# A minibinder against an archaeal JAB domain-containing protein

The target is a JAB domain-containing protein from Archaea, and the sequence used here may be just one domain of it.

Target sequence: MKKEIIVDKKKTKTLIKDSKSIRKEFLSLYTKACEEGKEEADFFHNVLKHLYGTEQQISNIRKMDGLEDSEFPRYLMSSKLIHDLFDYLVEDDEIEKMCQCTGVVDEKTNTIVPTEILKLGMSQRSSIYVKGDRRSINNTYSQLDDYLHSIVIQGHRHPGSGPGATQPSSIDLRNHKDMEMCYPVIGIIFVKGGYFRFFSSDDKFEIEIYGTINGKEVVKVDDRTYRIQDVN

Starting binder, 88 residues: MDFDELAEEVQKLYESPENSKSKKEYQKQKFKLMRKLFKMFRNVLNDDDSDNYEKLDNLLVVIHLAKVLLAFFKGAFGNPDSLEDLFE

Backbone model:
């Protein structure tokens, strides 16, 4: 018979609090390093990413033991943003594209509101965290500090059409799991015909889509799959 | 690499301009240490085999190392009165 693991409620809350405090200090160092053009900026960026991942894993352990709300994170997705993502990612050709969205994270209610497509130079689109210049990196982290902004969506296009083409590959799932270590992020895959699917590595999230475009809501096709009306 | 070894390497990074033959050699040593550090962080975060107590202990190490690193880099940017104040 397996024993349930019981973790210290106060200790784990303190660890998250300590990690967030340290991360804010590193954000200050990162901002200064970026302003001065110092090579340490990349190091500080990596510390920030790993501290965030640490906080998420401690929170997940607390949720498994019932020490935090057991409800999954809830994403409030506007129909406008979904249409903007489709327009950006899906063209009439078969070229794969990807992007990210930033959004607001309300940790008290475990609610995430994606707001904007993260815009990058065309020459650096596929290398946001590998080959982006320091100014792009600094702008992203400046947005994350004061308003609990984060990268919250990883979107990409699959070739093909129809709801079956929205299925994430094993490679997609592995890459997304790497992102989840550092950000409160879900994946979205779009295909021709307006089909799109939400996913994460463990499928533990909730979606609420709100608003309309031209008076029409997105149509739910199955548990994780939806369709934008009146697009090809 | 255990915690004591990594903390010692971070301390050497702060103190070691005299141990490096050039600015480029210092930067090379720095990036080598950074790769070791982040490989360890990644291994902790990617560990799916440990129970929750082992995972929490390892995550505590990540936080503690980040605190040690913060103290070092604040010294490099802020000139603390004593190096010992950074390593409590």
């Amino acid at each position: 018979m397996k024993k349930e693991i019981i973790v210290d409620k106060k200790k784990t809350k303190t660890l998250i609090k300590d990690s967030k405090s340290i991360r804010k200090e590193f954000l200050s160092l990162y901002t200064k390093a970026c302003e001065e053009g110092k090579e340490e900026a990349d190091f500080f960026h990596n510390v920030l990413k790993h501290l965030y991942g640490t906080e998420q894993q401690i929170s997940n352990i607390r949720k498994m033991d019932g020490l935090e709300d057991s409800e999954f994170p809830r994403y409030l997705m506007s129909s406008k943003l979904i249409h903007d993502l489709f327009d950006y990612l899906v063209e009439d050709d078969e070229i794969e594209k990807m992007c990210q969205c930033t959004g607001v994270v309300d940790e008290k209610t475990n609610t995430i509101v994606p707001t904007e497509i993260l815009k990058l130079g065309m020459s650096q689109r596929s290398s946001i965290y590998v080959k982006g210049d320091r100014r792009s990196i600094n702008n992203t982290y400046s947005q994350l500090d004061d308003y609990l902004h984060s990268i919250v969506i990883q979107g990409h296009r699959h070739p093909g059409s129809g709801p079956g083409a929205t299925q994430p590959s094993s490679i997609d799932l592995r890459n997304h799991k790497d992102m989840e270590m550092c950000y409160p992020v879900i994946g979205i895959i779009f295909v021709k015909g307006g089909y799109f699917r939400f996913f994460s590595s463990d499928d533990k999230f909730e979606i609420e889509i709100y608003g309309t475009i031209n008076g029409k809501e997105v149509v739910k096709v199955d548990d994780r799959t939806y369709r934008i009306q009146d697009v090809n | 690499m255990d915690f004591d070894e990594l903390a010692e390497e971070v301390q050497k990074l702060y103190e070691s301009p005299e141990n490096s033959k050039s600015k480029k050699e210092y930067q090379k040593q720095k990036f080598k240490l950074m790769r070791k550090l982040f490989k360890m962080f990644r291994n902790v975060l990617n560990d799916d085999d440990s129970d929750n107590y082992e995972k929490l202990d390892n995550l505590l190490v990540v936080i503690h190392l980040a605190k040690v690193l913060l103290a070092f880099f604040k010294g490099a940017f802020g000139n603390p009165d004593s190096l010992e104040d950074l390593f409590e």

The site is mostly helical. It offers hydrophobic residues such as L15, I22, F43, L51 and I58, polar ones such as E25, E40, H50 and Q57, and a loop carrying I5 to V7. The binder meets it with helices 2 and 3.

Every structure and binding effect described here is a computational prediction, not a measurement. Each trial mutates the reference, meaning the best binder so far.

## Trial 1: R42K+F73M

In this variant, the predicted interaction with the target is greatly weakened. Binder M73 still lies against target F43 and F44, and K42 engages target H50 more than the arginine does. However, binder K30 loses its salt bridge to target E40, K55 its hydrogen bond to Q57, and L69 its contact with F43. Flexible methionine may brace the aromatic pair less well than a ring.

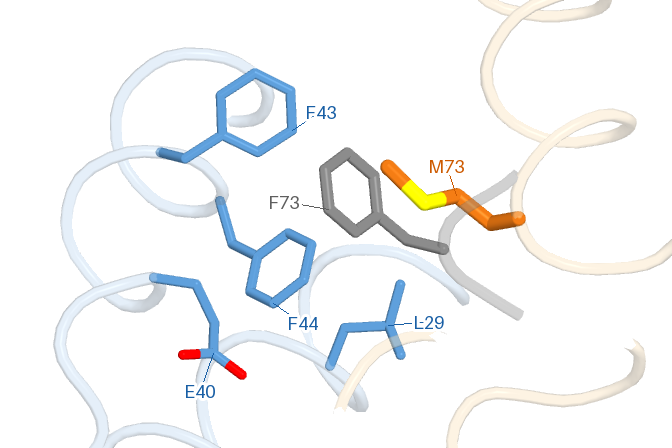
F73M near target E40, F43 and F44, with the old side chain gray, the new one orange and target residues blue. Only one of the repeated predictions is pictured each time, with dashes for its possible hydrogen bonds; the text goes by what most predictions agree on, which may be fewer bonds.

## Trial 2: F41H+I63S

This variant's predicted binding falls far below the reference's, and it has no reliable docked structure. In the reference, binder F41 rests on target H50, and I63 sits among target L15, S19 and T54. Both replacements are more polar, and small serine plausibly leaves a cavity.

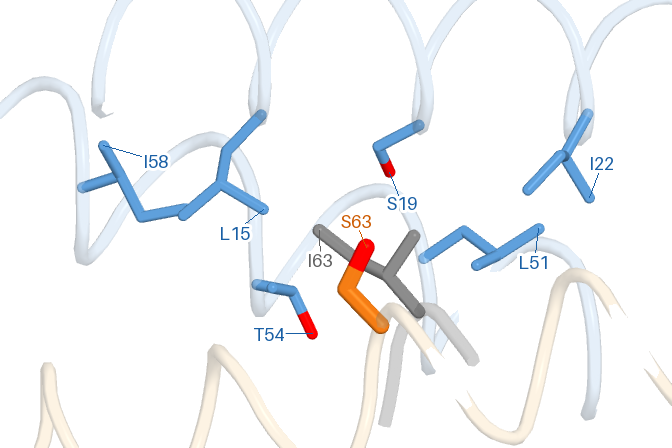
I63S with target L15, S19 and T54.

## Trial 3: R42F+L56A+F73L

Built from the reference, this variant is predicted to be much the weaker binder, again without a dependable placement. Alanine shortens binder L56, which fills the space among target V7, T12, I58 and I61, while F73L takes the ring away from target F43 and F44. Those losses seem likelier causes than replacing R42, which only grazes target H50.

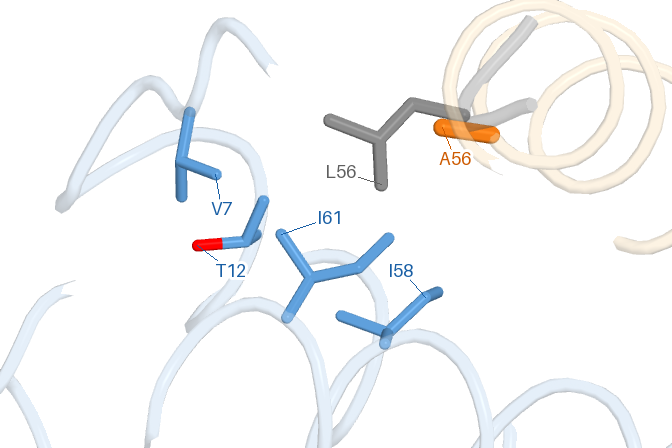
L56A with target V7, T12, I58 and I61.

## Trial 4: F38I+L56I+F77Y

This variant is predicted to bind more strongly, and it becomes the reference. Binder I38 keeps target F43 and N46 but gives up V47 and H50. I56 keeps target T12, I58 and I61 but not V7. Y77 makes no lasting contact where phenylalanine touches target L29, K32, K38 and F44. Binder F31 newly reaches target E40, but these mostly shrinking contacts do not explain the gain.

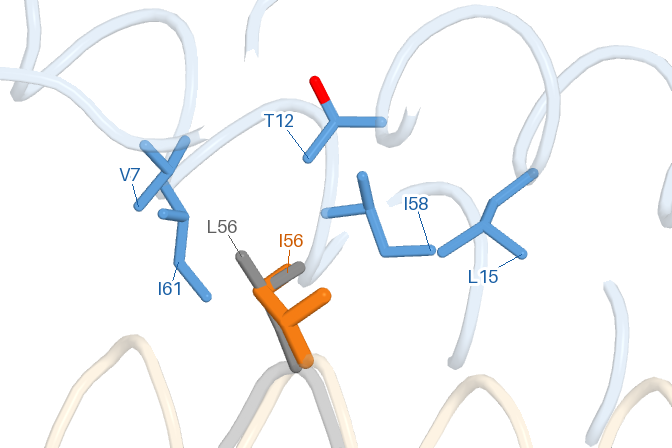
L56I with target T12, I58 and I61.

## Trial 5: M34V+F41Q+L45Q

Given these mutations, predicted binding stays about level, so the reference stands. Binder V34 adds target V47 to its F43 contact, and Q41 keeps target H50 while adding G53. Q45 hydrogen-bonds to target Q57 and reaches M181, although binder K55 loses its own bond to Q57. This part of helix 2 faces polar residues, which may be why glutamines fit.

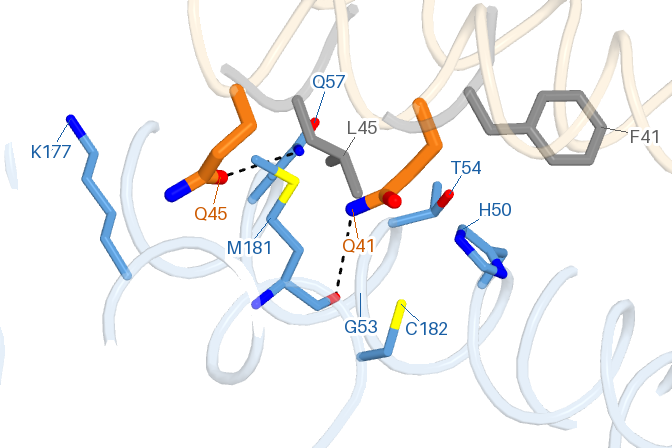
L45Q and F41Q near target H50, G53, Q57 and M181, with the old binder laid onto the new pose.

## Trial 6: R42K+L45F+Y53H

Here the modelled interaction is weakened. Binder F45 covers more of the target than leucine, adding T54 and M181, and H53 gains a hydrogen bond to the backbone of target I5. K42 only brushes target H50. However, binder residues 45 and 55 both lose their hydrogen bonds to target Q57, which the extra packing may not repay.

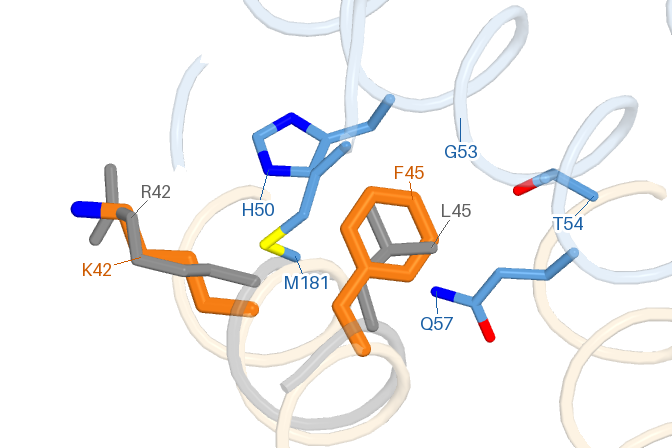
L45F and R42K near target H50, T54, Q57 and M181.

## Trial 7: R42T+L60E

This variant is predicted to outperform the reference and replaces it. Short T42 hydrogen-bonds to target H50, which arginine hardly reaches. Binder E60 keeps leucine's contact with target L15 and adds a salt bridge to K11, as glutamate has both a greasy stem and a charged tip. Binder Y53 also settles against target I6. Either mutation could drive the gain.

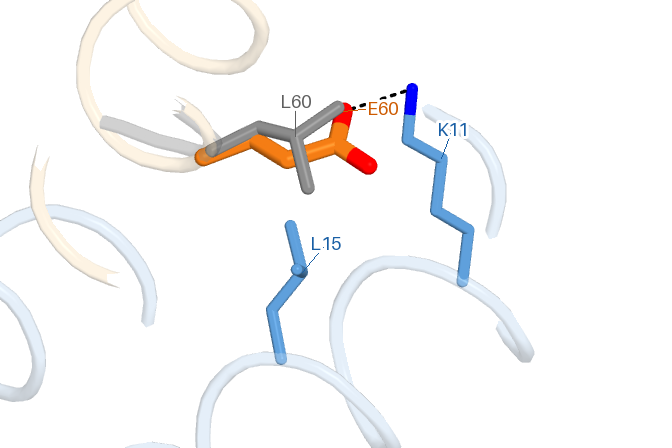
L60E with target K11 and L15.

## Trial 8: N52P+Y53E+G78D

Built from the new reference, this variant is computed to be neither stronger nor weaker and is set aside. Binder residue 52 trades target I61 for I6. E53 gives up tyrosine's packing on target I5 and I6 and its bond to the I6 backbone, while residue 78 stays out of contact. The grip on this loop appears adjustable.

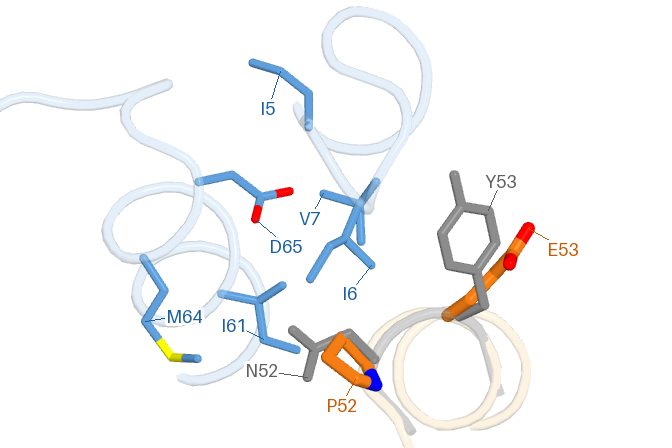
N52P and Y53E near target I5, I6, V7 and I61.

## Trial 9: L45K+L59V+K67G

This variant is expected to bind less strongly. Binder K45 abandons leucine's contacts with target H50, G53 and Q57, and G67 nearly loses target I22, although V59 still touches T54 and I58. The binder shifts, bringing its F41 and F87 onto target F43 but breaking the K30 salt bridge to target E40. Glycine may also destabilize helix 3.

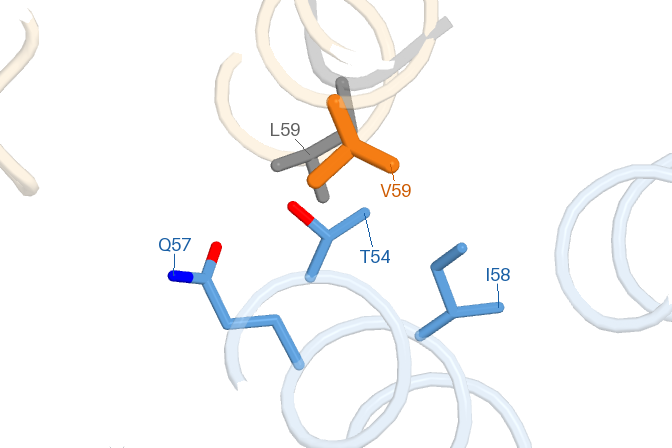
L59V with target T54, Q57 and I58.

## Trial 10: N52F+E60S

With these mutations, expected binding holds roughly level, and the reference is unchanged. Binder F52 extends from target I61 to I5 and M64. S60 keeps target L15 but loses the salt bridge to K11. Either that bridge matters little, or the new packing offsets its loss.

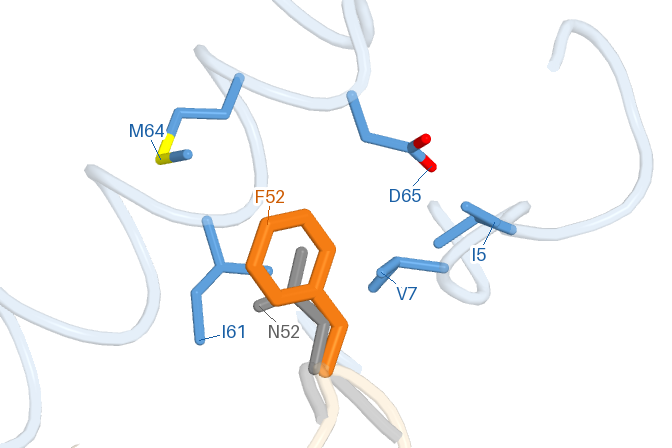
N52F with target I5, I61 and M64.

## Trial 11: E18V+D48K+Y53E

The predicted interaction is essentially preserved, so the reference stays. Binder positions 18 and 48 lie in loops and make no lasting target contact before or after. E53 again surrenders tyrosine's hold on target I6, only skimming I5 and V7. A second tie suggests that this ring is dispensable.

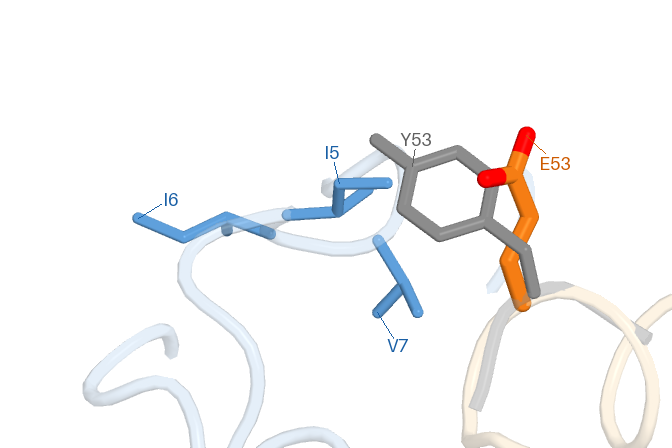
Y53E with target I5, I6 and V7.

## Trial 12: Q27K+N52P

This variant's computed binding parallels the reference's, and it is not carried forward. Binder K27 forms a new salt bridge with target E39, P52 moves from target I61 to I5, and binder L70 loses target I22. An exposed salt bridge competes with water, so it may add little.

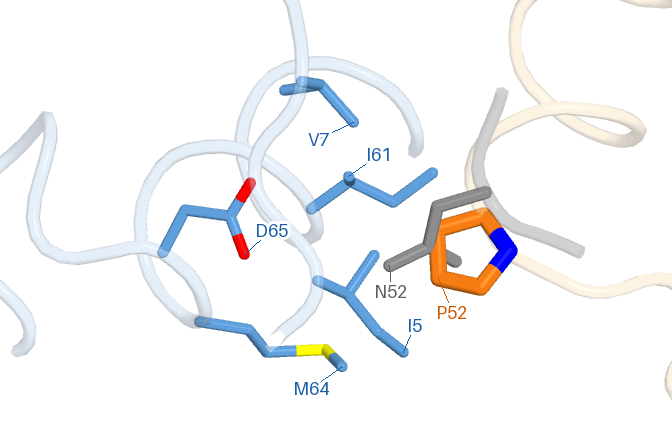
N52P with target I5 and I61.

## Trial 13: K30Q+I56M+L70M

Against the reference, this variant is predicted to be by far the weaker binder. Neutral Q30 cannot keep the salt bridge to target E40, and neighboring binder F31 leaves target E39 and E40. M56 loses target V7 and T12, and M70 loses I22. Binder Y77 gains target L29 and E40, but loosening three separate areas probably outweighs that.

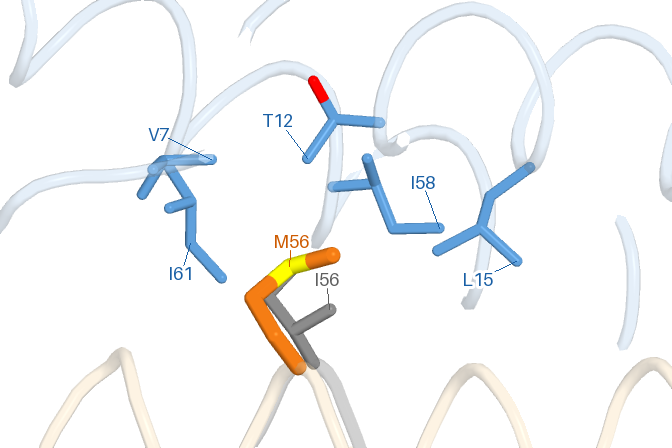
I56M with target V7, T12, I58 and I61.

## Trial 14: M34Q+F41M+L45N

This variant is predicted to bind less strongly. Binder Q34 and M41 keep their predecessors' contacts with target F43 and H50, while binder F31 loses target E40. N45 replaces leucine's packing with hydrogen bonds to target T54, Q57 and the H50 backbone. Those bonds may not repay the cost of stripping water from asparagine.

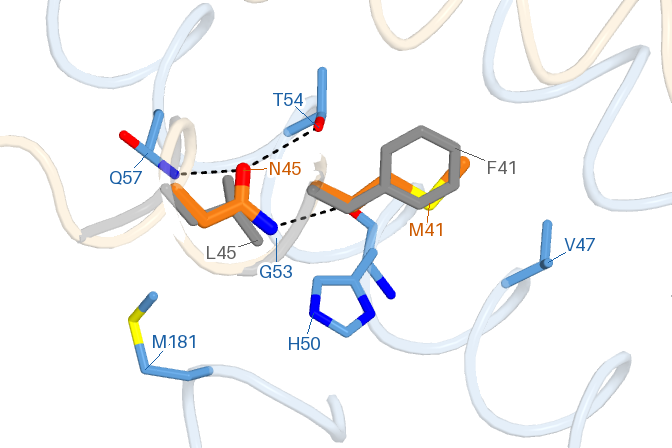
L45N and F41M near target H50, T54 and Q57.

## Trial 15: I38R+I63M+A66V

Given these mutations, predicted binding drops sharply. Binder R38 keeps target N46 but loses F43. M63 leaves target L15 and T54 for D18 and L51, keeping S19, while V66 moves from target L51 to F26. Binder K67 gains a salt bridge to target D18, but F31 and Y53 lose target E40 and I6. Larger side chains may disturb the close fit of helix 3.

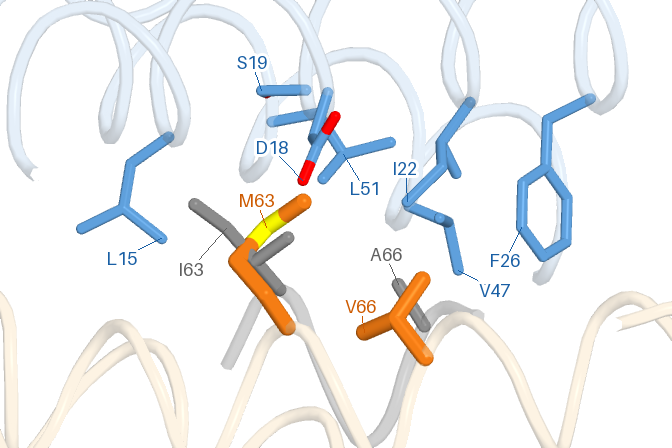
I63M and A66V among target L15, D18, S19, F26 and L51.

## Trial 16: L37S+N52P+L86Q

In this variant, the modelled interaction is strengthened, and it becomes the reference. Binder S37 just grazes target F43, where the reference's leucine has no lasting contact. P52 trades target I61 for I5, and Q86 remains off the interface. Elsewhere, binder M34 reaches target E40, and Y77 packs against target L29 and hydrogen-bonds to E40. N52P appears in two earlier ties, so the other mutations may contribute indirectly.

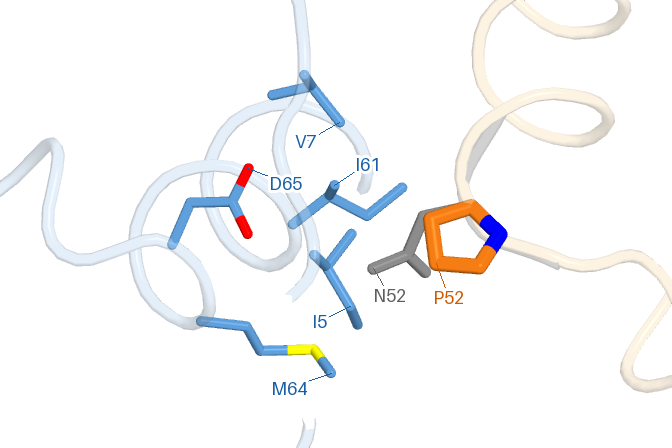
N52P with target I5, V7 and I61.

## Trial 17: L59K+I63L+F73I

This variant is predicted to underperform the reference badly, and no trustworthy complex emerges. Lysine brings a charge to where binder L59 lies against target T54, Q57 and I58. I63L changes the branching beside target L15, and F73I removes the ring from target F43 and F44. Burying the charge is one plausible cause.

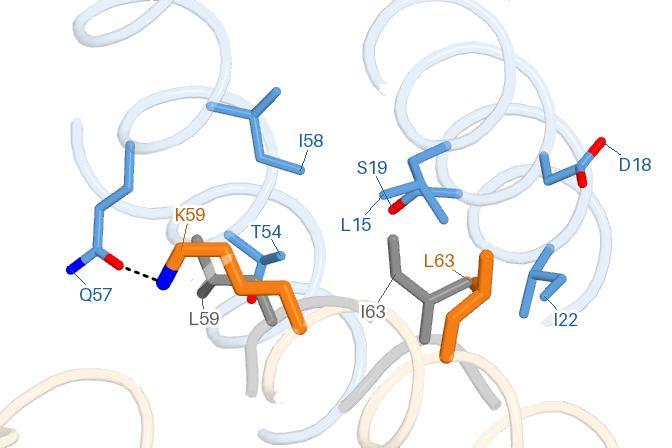
I63L and L59K near target L15, S19, T54 and I58.

## The resulting design

The best design comes from trial 16 and carries L37S+F38I+R42T+N52P+L56I+L60E+F77Y+L86Q. It has a confidently modelled interface and is predicted to bind far better than the start.

Final sequence: MDFDELAEEVQKLYESPENSKSKKEYQKQKFKLMRKSIKMFTNVLNDDDSDPYEKIDNLEVVIHLAKVLLAFFKGAYGNPDSLEDQFE

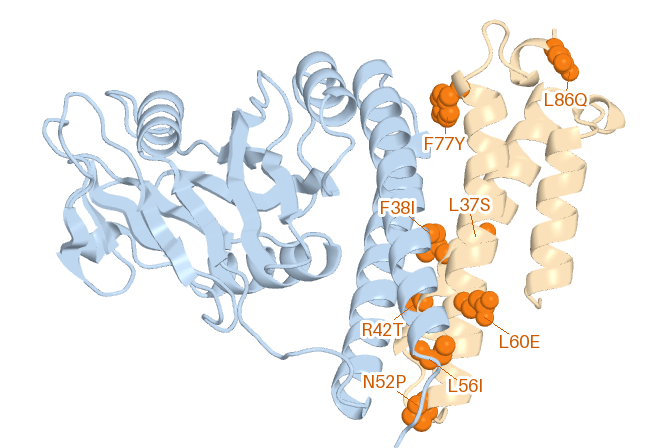
The final complex, with the target pale blue, the binder pale orange and side chains that differ from the start as orange spheres.

## What this target wants from a binder

The predictions favor a closely fitted hydrophobic stripe on binder helix 3: isoleucine at 56 against target I58 and I61, L59 against T54 and I58, I63 against L15, small A66 against L51, L70 against I22 and F26, and F73 against F43 and F44. Every variant altering binder position 63 or 73 is predicted to fare far worse, though always alongside other mutations.

On helix 2, the predictions favor hydrophobic M34 and I38 against target F43, and leucine at 45 beside target H50 and Q57, where glutamine is also tolerated. Around this core, the best design pairs binder K30 and Y77 with target E40, T42 with H50, K55 with Q57, E60 with K11, and K74 with E25. Binder positions 52 and 53 accept varied chemistry.

The predictions argue against shrinking, enlarging or charging the helix 3 core, and against giving up the binder's K30 salt bridge. Extra hydrogen bonds or salt bridges are no guarantee of better predicted binding, especially when they come at the expense of packing.